Engineer: The target is a MoaD/ThiS family protein from Flavihumibacter: MSNPEISIMVFGQLTDITGTSSLQVPLQADSDSMKAELQKRYPALVYARYIMAVDRKPVTGNVSLSGQSTIALLPPFSGG

The starting antibody Fv, numbered sequentially along each chain, is: VH: QVQLVESGGGLVKPGGSLRLSCAASGFTIRYSDMSWVRQAPGKGLEWVGRIRRFNNEITTDYAAPVKGRFTFSRDDSKNTLYLQMSSLKTEDTALYYCTTVLLLRVKEPHVQFYWGQGTLVTVSS VL: DIQMTQSPSSLSASVGDRVTITCRASQSVTSTVNWYQQKPGKAPKFLIYATDNLAGGVPSRFRGSGSGTDFTLTISSLQPEDFATYYCQQYSDTTDTFGQGTKVEIK

Predicted starting complex, target first:
């Protein structure tokens, strides 16, 4: 059984890690699982401080994801 | 060239105080996670704590044996991290390293941890 | 806090041997385990990040693996320059923990 892919937007210096501003990854059940999948694909994210936003809201715990979810990775510091 | 240089170690009596410095060059500490790690003579590595900027807030985390006695601070304009030690104990005797993790991009992104040479703190009567 | 228990505390091996060092976390962790090499009188050298990724300039005979609570550093063919003490580290958002070290002595 395959998971549908979902698009993840990547902002700022995080694109130096991913090589792109948009990722396609298999949908995960929740934000914690998605973080783990992204960190497996891009190990440098383990050491990069970033914020995951789901449906335009920063995640502070573990939230469920669906194929309708919008996901962004944001740098934690905007340079000023 | 990324470089970390610790200083300020020395001999101090139990109950005394000492301030260590970690001067950084080749990167700005403003956006980096900075840690202190110590190593008692002939012993293993022991994490002392971390100072970081996350979401425009400075946070510090300390290992249990030093909590309440050690305080980190930083001067971003001097690119220098400080460790203020107080109520020192003989078990605080160690070589103190500062360390950082950087995400370097030369051709491919990679992760690198940098360590200084360490500065020796001896706590003895 | 997470405790990292490293084994063995020391070992002796010959050049060419396969060497395995293990670290056990006191609770399940994600892929946030680092490995370091330290030679006498020197600062630790970074070997492996995120469980199984080689740091720049590290020979391919070094390999990291593991998940959950059990993590392993393997040297596939030990070389004379690999005489050192090896440390694992759980790297976290709050507190870090080092294993107590494994001394590798070359016969």

Analyst: All structures and outcomes here are computed predictions, untested by experiment.

Engineer: What does heavy D33->Y/light Y49->F do?

Analyst: It ranks lower than the start. Heavy CDR-H1 loses a negative charge and the light framework a hydroxyl, but neither design has a reliable pose, so contacts cannot explain the drop.

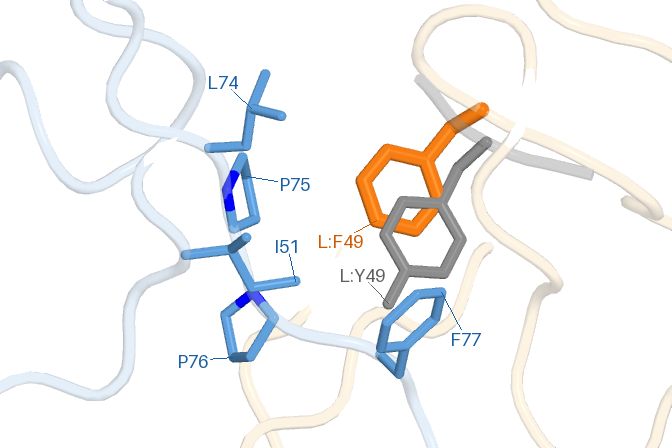
Light Y49->F near target I51, P76 and F77, with the old binder laid onto the new pose, the old side chain gray, the new one orange and the target blue. Each close-up shows one of several predicted models, with close polar atoms joined by dashes; the text follows the consensus of the predictions, so the two can differ.

Engineer: And heavy F54->L/L103->S?

Analyst: That is a predicted loss against the start. It trims hydrophobic side chains in CDR-H2 and CDR-H3, with the pose still too uncertain to interpret.

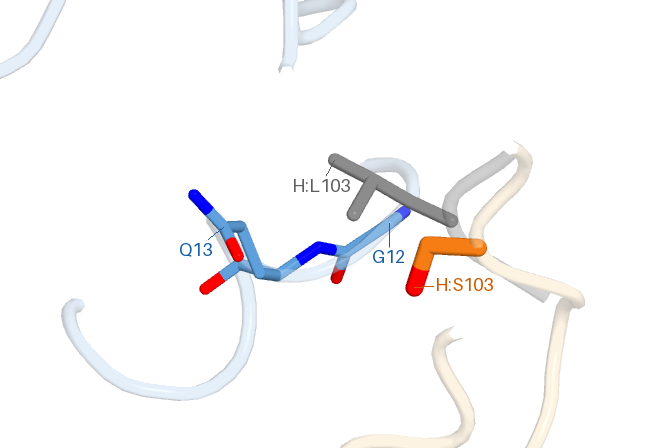
Heavy L103->S near target G12 and Q13, with the old binder laid onto the new pose.

Engineer: What about heavy L102->R/light S31->I?

Analyst: This step ranks higher and becomes the working design. A credible pose emerges, with light I31 in CDR-L1 resting against target Q39, K40 and V46. Isoleucine offers more nonpolar surface than serine, which may help. Heavy R102 makes no consistent contact, though its contribution cannot be excluded.

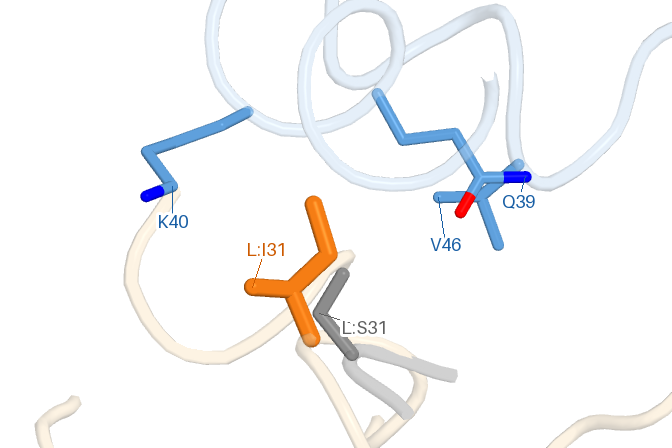
Light S31->I with target Q39, K40 and V46.

Engineer: How does heavy N55->M/R105->K/V111->P fare on top of that?

Analyst: It is expected to enhance affinity, and all three carry forward. In CDR-H2, heavy N55 only grazed target I51 and P76, whereas M55 packs against I51 and forms a backbone-to-backbone hydrogen bond with P76. That may outweigh the loss of heavy R105's salt bridge to target D16. Heavy P111 keeps target Y47 but gives up A44, and heavy P109 now meets target I17.

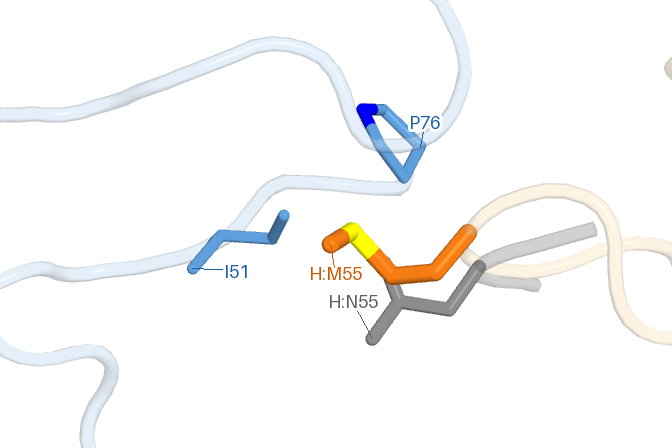
Heavy N55->M with target I51 and P76.

Engineer: Does heavy F54->G/P109->R/light Y49->W change anything?

Analyst: It is predicted to weaken binding. Glycine removes the ring that covered target I51 and P76, and heavy M55 loses its backbone hydrogen bond. Heavy R109 adds contact with target D16 and light W49 with target A44, but these apparently cannot compensate.

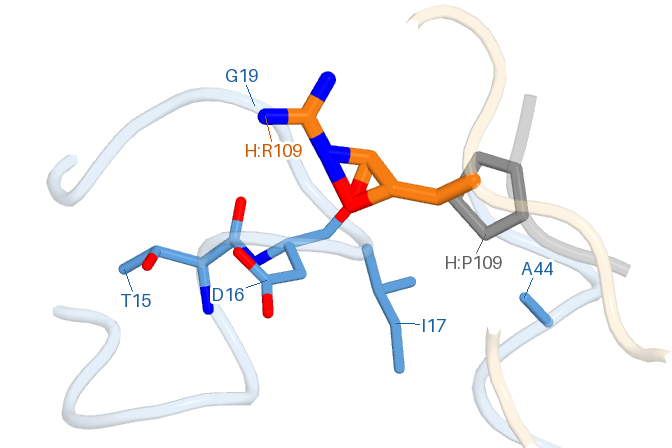
Heavy P109->R with target D16, I17 and A44.

Engineer: What happens with heavy D33->Y/P111->V?

Analyst: It ranks far lower, with no dependable pose. Tyrosine cannot replace heavy D33's salt bridge to target R49. That seems the likelier cause, since an earlier working design held its pose with heavy V111.

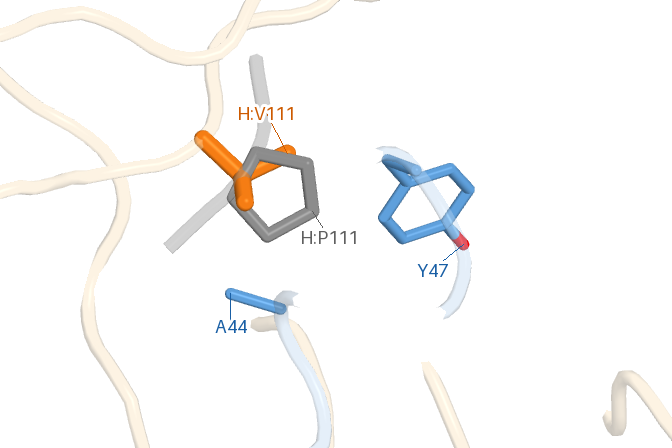
Heavy P111->V with target A44 and Y47.

Engineer: And heavy F54->M/F113->N/light Y91->W?

Analyst: A large predicted loss, and the pose becomes uncertain. Three aromatic contacts change together: heavy F54 on target I51 and P76, heavy F113 on target Y47, and light Y91 on target V46 and Y47. None can be blamed individually.

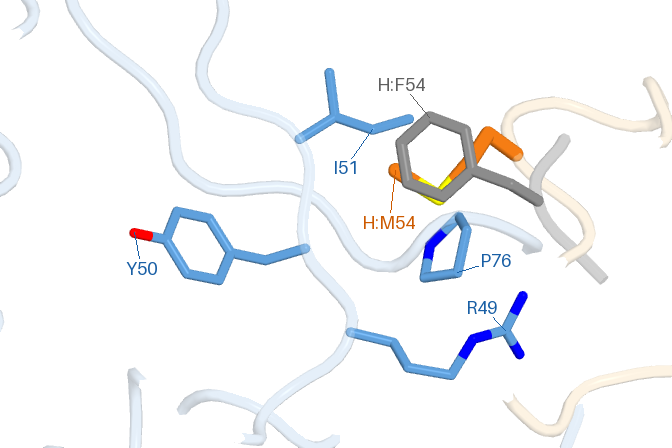
Heavy F54->M with target R49, I51 and P76.

Engineer: Where does heavy D33->E/light T32->V land?

Analyst: It is expected to be a stronger binder and becomes the working design. The longer heavy E33 retains the salt bridge to target R49. Light V32 swaps a hydroxyl for a methyl and touches target Q39 as well as V46. Heavy Y31 gains packing on target G79 and light Y91 on target R49, although heavy R50 now brings a like charge near R49. Either mutation could be responsible.

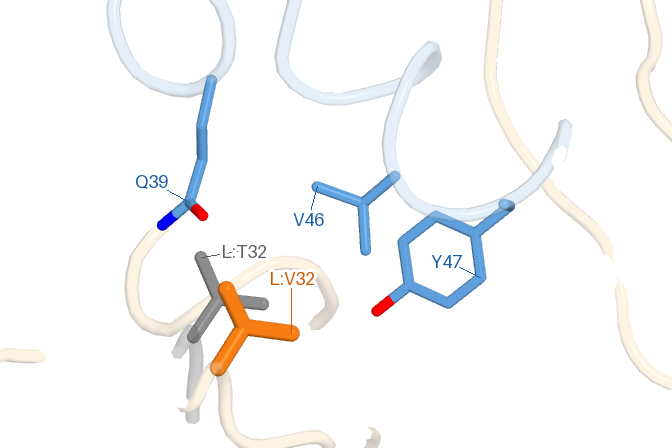
Light T32->V with target Q39, V46 and Y47.

Engineer: What comes of heavy P109->R/light T30->W?

Analyst: It is predicted to weaken binding sharply, and no clear pose remains. Heavy P109 lay against target I17, and light T30 against target D32. Tryptophan may be too bulky there, but heavy R109 also featured in an earlier losing step.

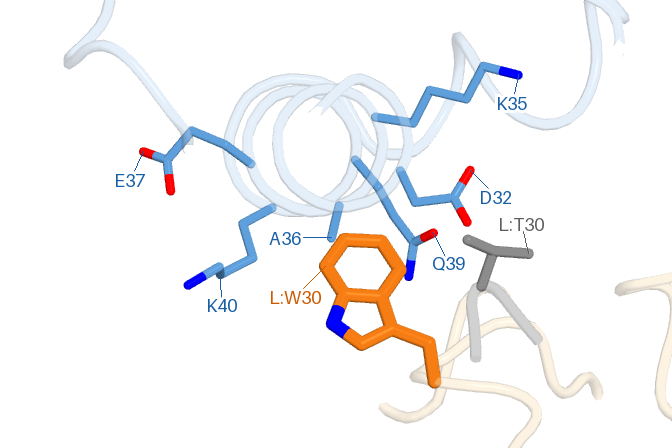
Light T30->W near target D32, K35 and A36, with the variant laid onto the earlier design's pose.

Engineer: How about heavy N56->P/L103->F/light S92->T?

Analyst: That ranks far lower. Light S92's backbone hydrogen bond to target R49 disappears, as does heavy N56's faint touch on target P76 to S78. Heavy F103 adds target I17 and A44 to leucine's Y47 and A48, and heavy K105 forms a salt bridge with target D16. Those additions seem not to offset the disturbance elsewhere.

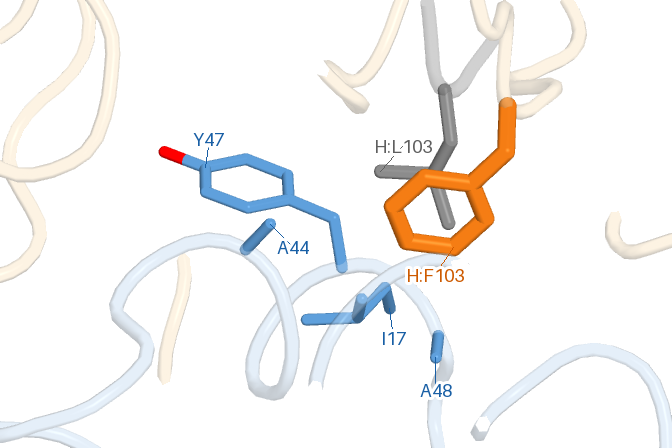
Heavy L103->F with target I17, A44, Y47 and A48.

Engineer: And heavy V101->L/light Y91->H?

Analyst: It is expected to reduce affinity greatly. Heavy L101 still meets target Y47, but light H91 in CDR-L3 loses tyrosine's packing on target V46 and its hydrogen bond to R49. The smaller ring plausibly cannot span that site. The heavy K105 salt bridge to target D16 returns without rescuing the design.

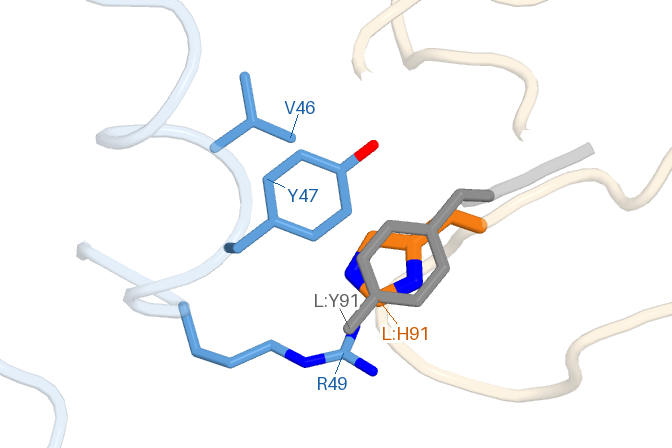
Light Y91->H with target V46, Y47 and R49.

Engineer: What does heavy R53->L/N56->G give?

Analyst: It ranks about level, so the working design stays. Heavy L53 lies against target F77 as arginine did, suggesting that this contact needs no charge. Heavy G56, like asparagine, only skims the target's tail, and minor packing shifts elsewhere appear to balance out.

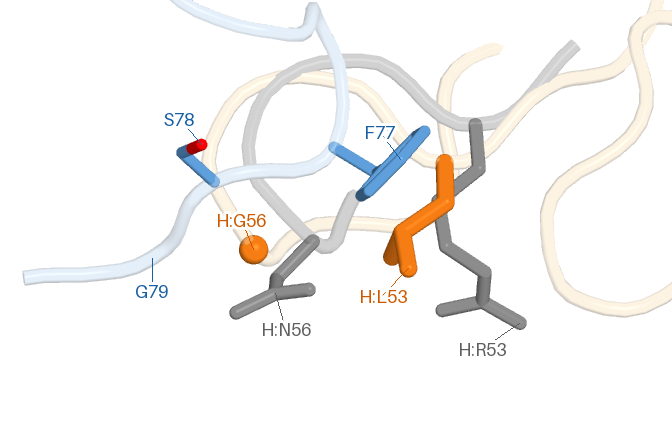
Heavy R53->L/N56->G with target F77, S78 and G79.

Engineer: What about heavy L103->Y/light N53->Q?

Analyst: The predicted loss is large. Heavy Y103 sits on target I17 instead of Y47 and A48, while heavy V101 comes off Y47 and heavy P109 off I17. The bigger ring may be displacing CDR-H3. Light Q53 also loses asparagine's contact with target P43, and another heavy K105 salt bridge to target D16 does not make up the difference.

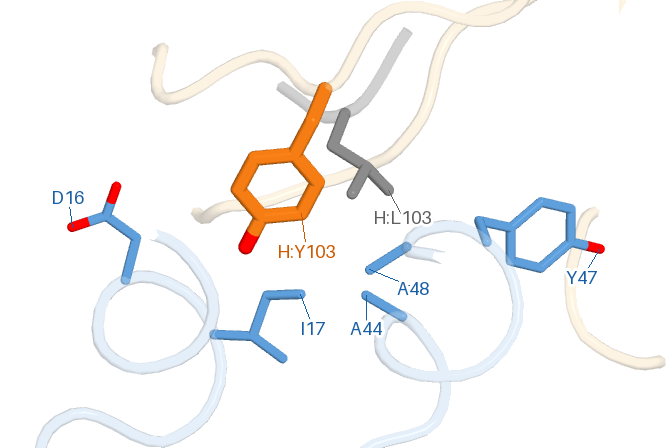
Heavy L103->Y with target I17, Y47 and A48.

Engineer: How does heavy F113->L/light Y49->F/A50->R do?

Analyst: It is expected to be a much weaker binder, with no trustworthy pose. All three original residues touched target Y47. Light A50 hydrogen-bonded to it through backbone while nestling against target P43, so arginine may be too large there.

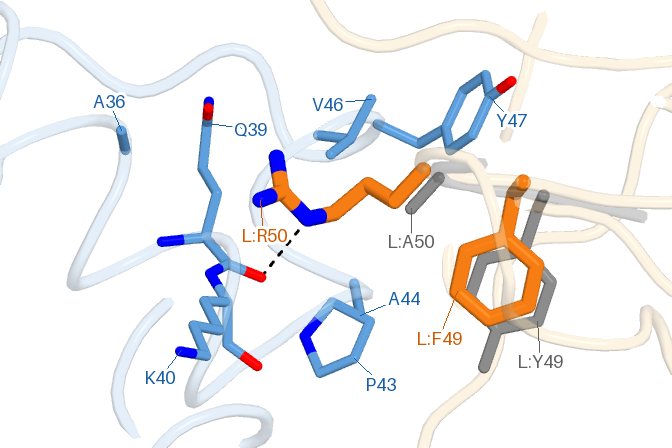
Light Y49->F/A50->R with target P43, V46 and Y47.

Engineer: And heavy R53->T/light Y91->P?

Analyst: It ranks far lower and has no settled pose. Proline removes the light Y91 ring that spanned target V46, Y47 and R49, and may distort CDR-L3. That is the likelier cause, although threonine could also lose heavy R53's packing on target F77.

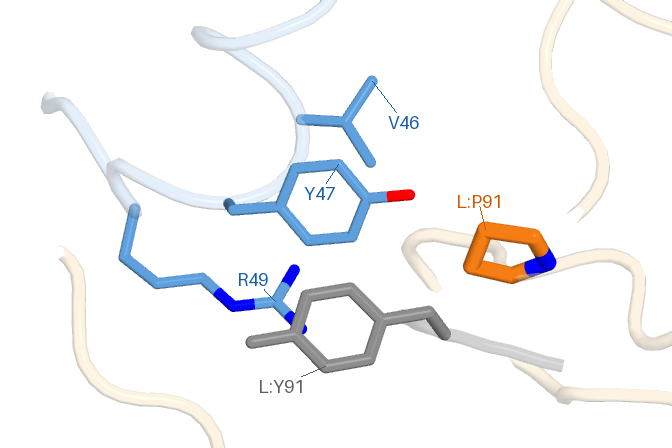
Light Y91->P with target V46, Y47 and R49.

Engineer: Which design is best overall?

Analyst: The one carrying heavy D33->E/N55->M/L102->R/R105->K/V111->P and light S31->I/T32->V. It ranks far higher than the start, with a moderately confident predicted interface. Its sequence is: VH: QVQLVESGGGLVKPGGSLRLSCAASGFTIRYSEMSWVRQAPGKGLEWVGRIRRFMNEITTDYAAPVKGRFTFSRDDSKNTLYLQMSSLKTEDTALYYCTTVRLLKVKEPHPQFYWGQGTLVTVSS VL: DIQMTQSPSSLSASVGDRVTITCRASQSVTIVVNWYQQKPGKAPKFLIYATDNLAGGVPSRFRGSGSGTDFTLTISSLQPEDFATYYCQQYSDTTDTFGQGTKVEIK

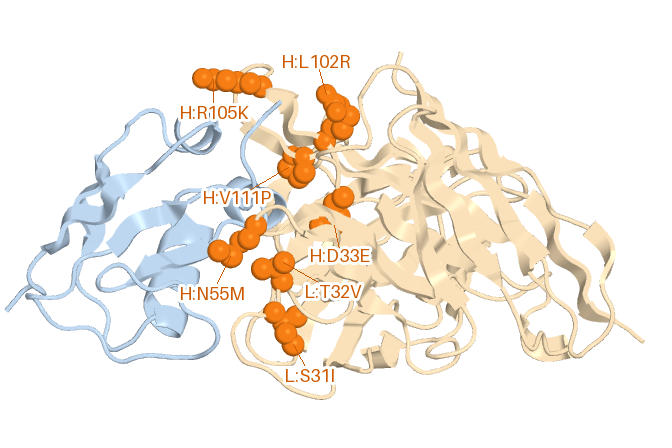
The whole final complex, with the target pale blue, the binder pale orange and side chains that differ from the start as orange spheres.

Engineer: So what does this target want from a binder?

Analyst: The predictions favor enclosing target Y47 with nonpolar and aromatic side chains: heavy V101, L103, P111 and F113, plus light Y49 and Y91. Light N34 and A50 add hydrogen bonds to it. For target R49, they favor acidic partners at heavy E33 and light D93 and D96, with hydrogen bonds from light Y91 and S92, though heavy R50 and R52 remain close like charges.

At the edges, they favor hydrophobic heavy F54 and M55 on target I51 and P76, a compact nonpolar light V32 on target Q39 and V46, and small light A50 beside target P43. Heavy positions 53 and 56 look more tolerant.

Since mutations came in groups, the cautions are inferences: avoid removing the acid at heavy 33, replacing heavy F54 or light Y91, putting aromatic rings at heavy 103, or trading contacts at target Y47 and R49 for a salt bridge to target D16.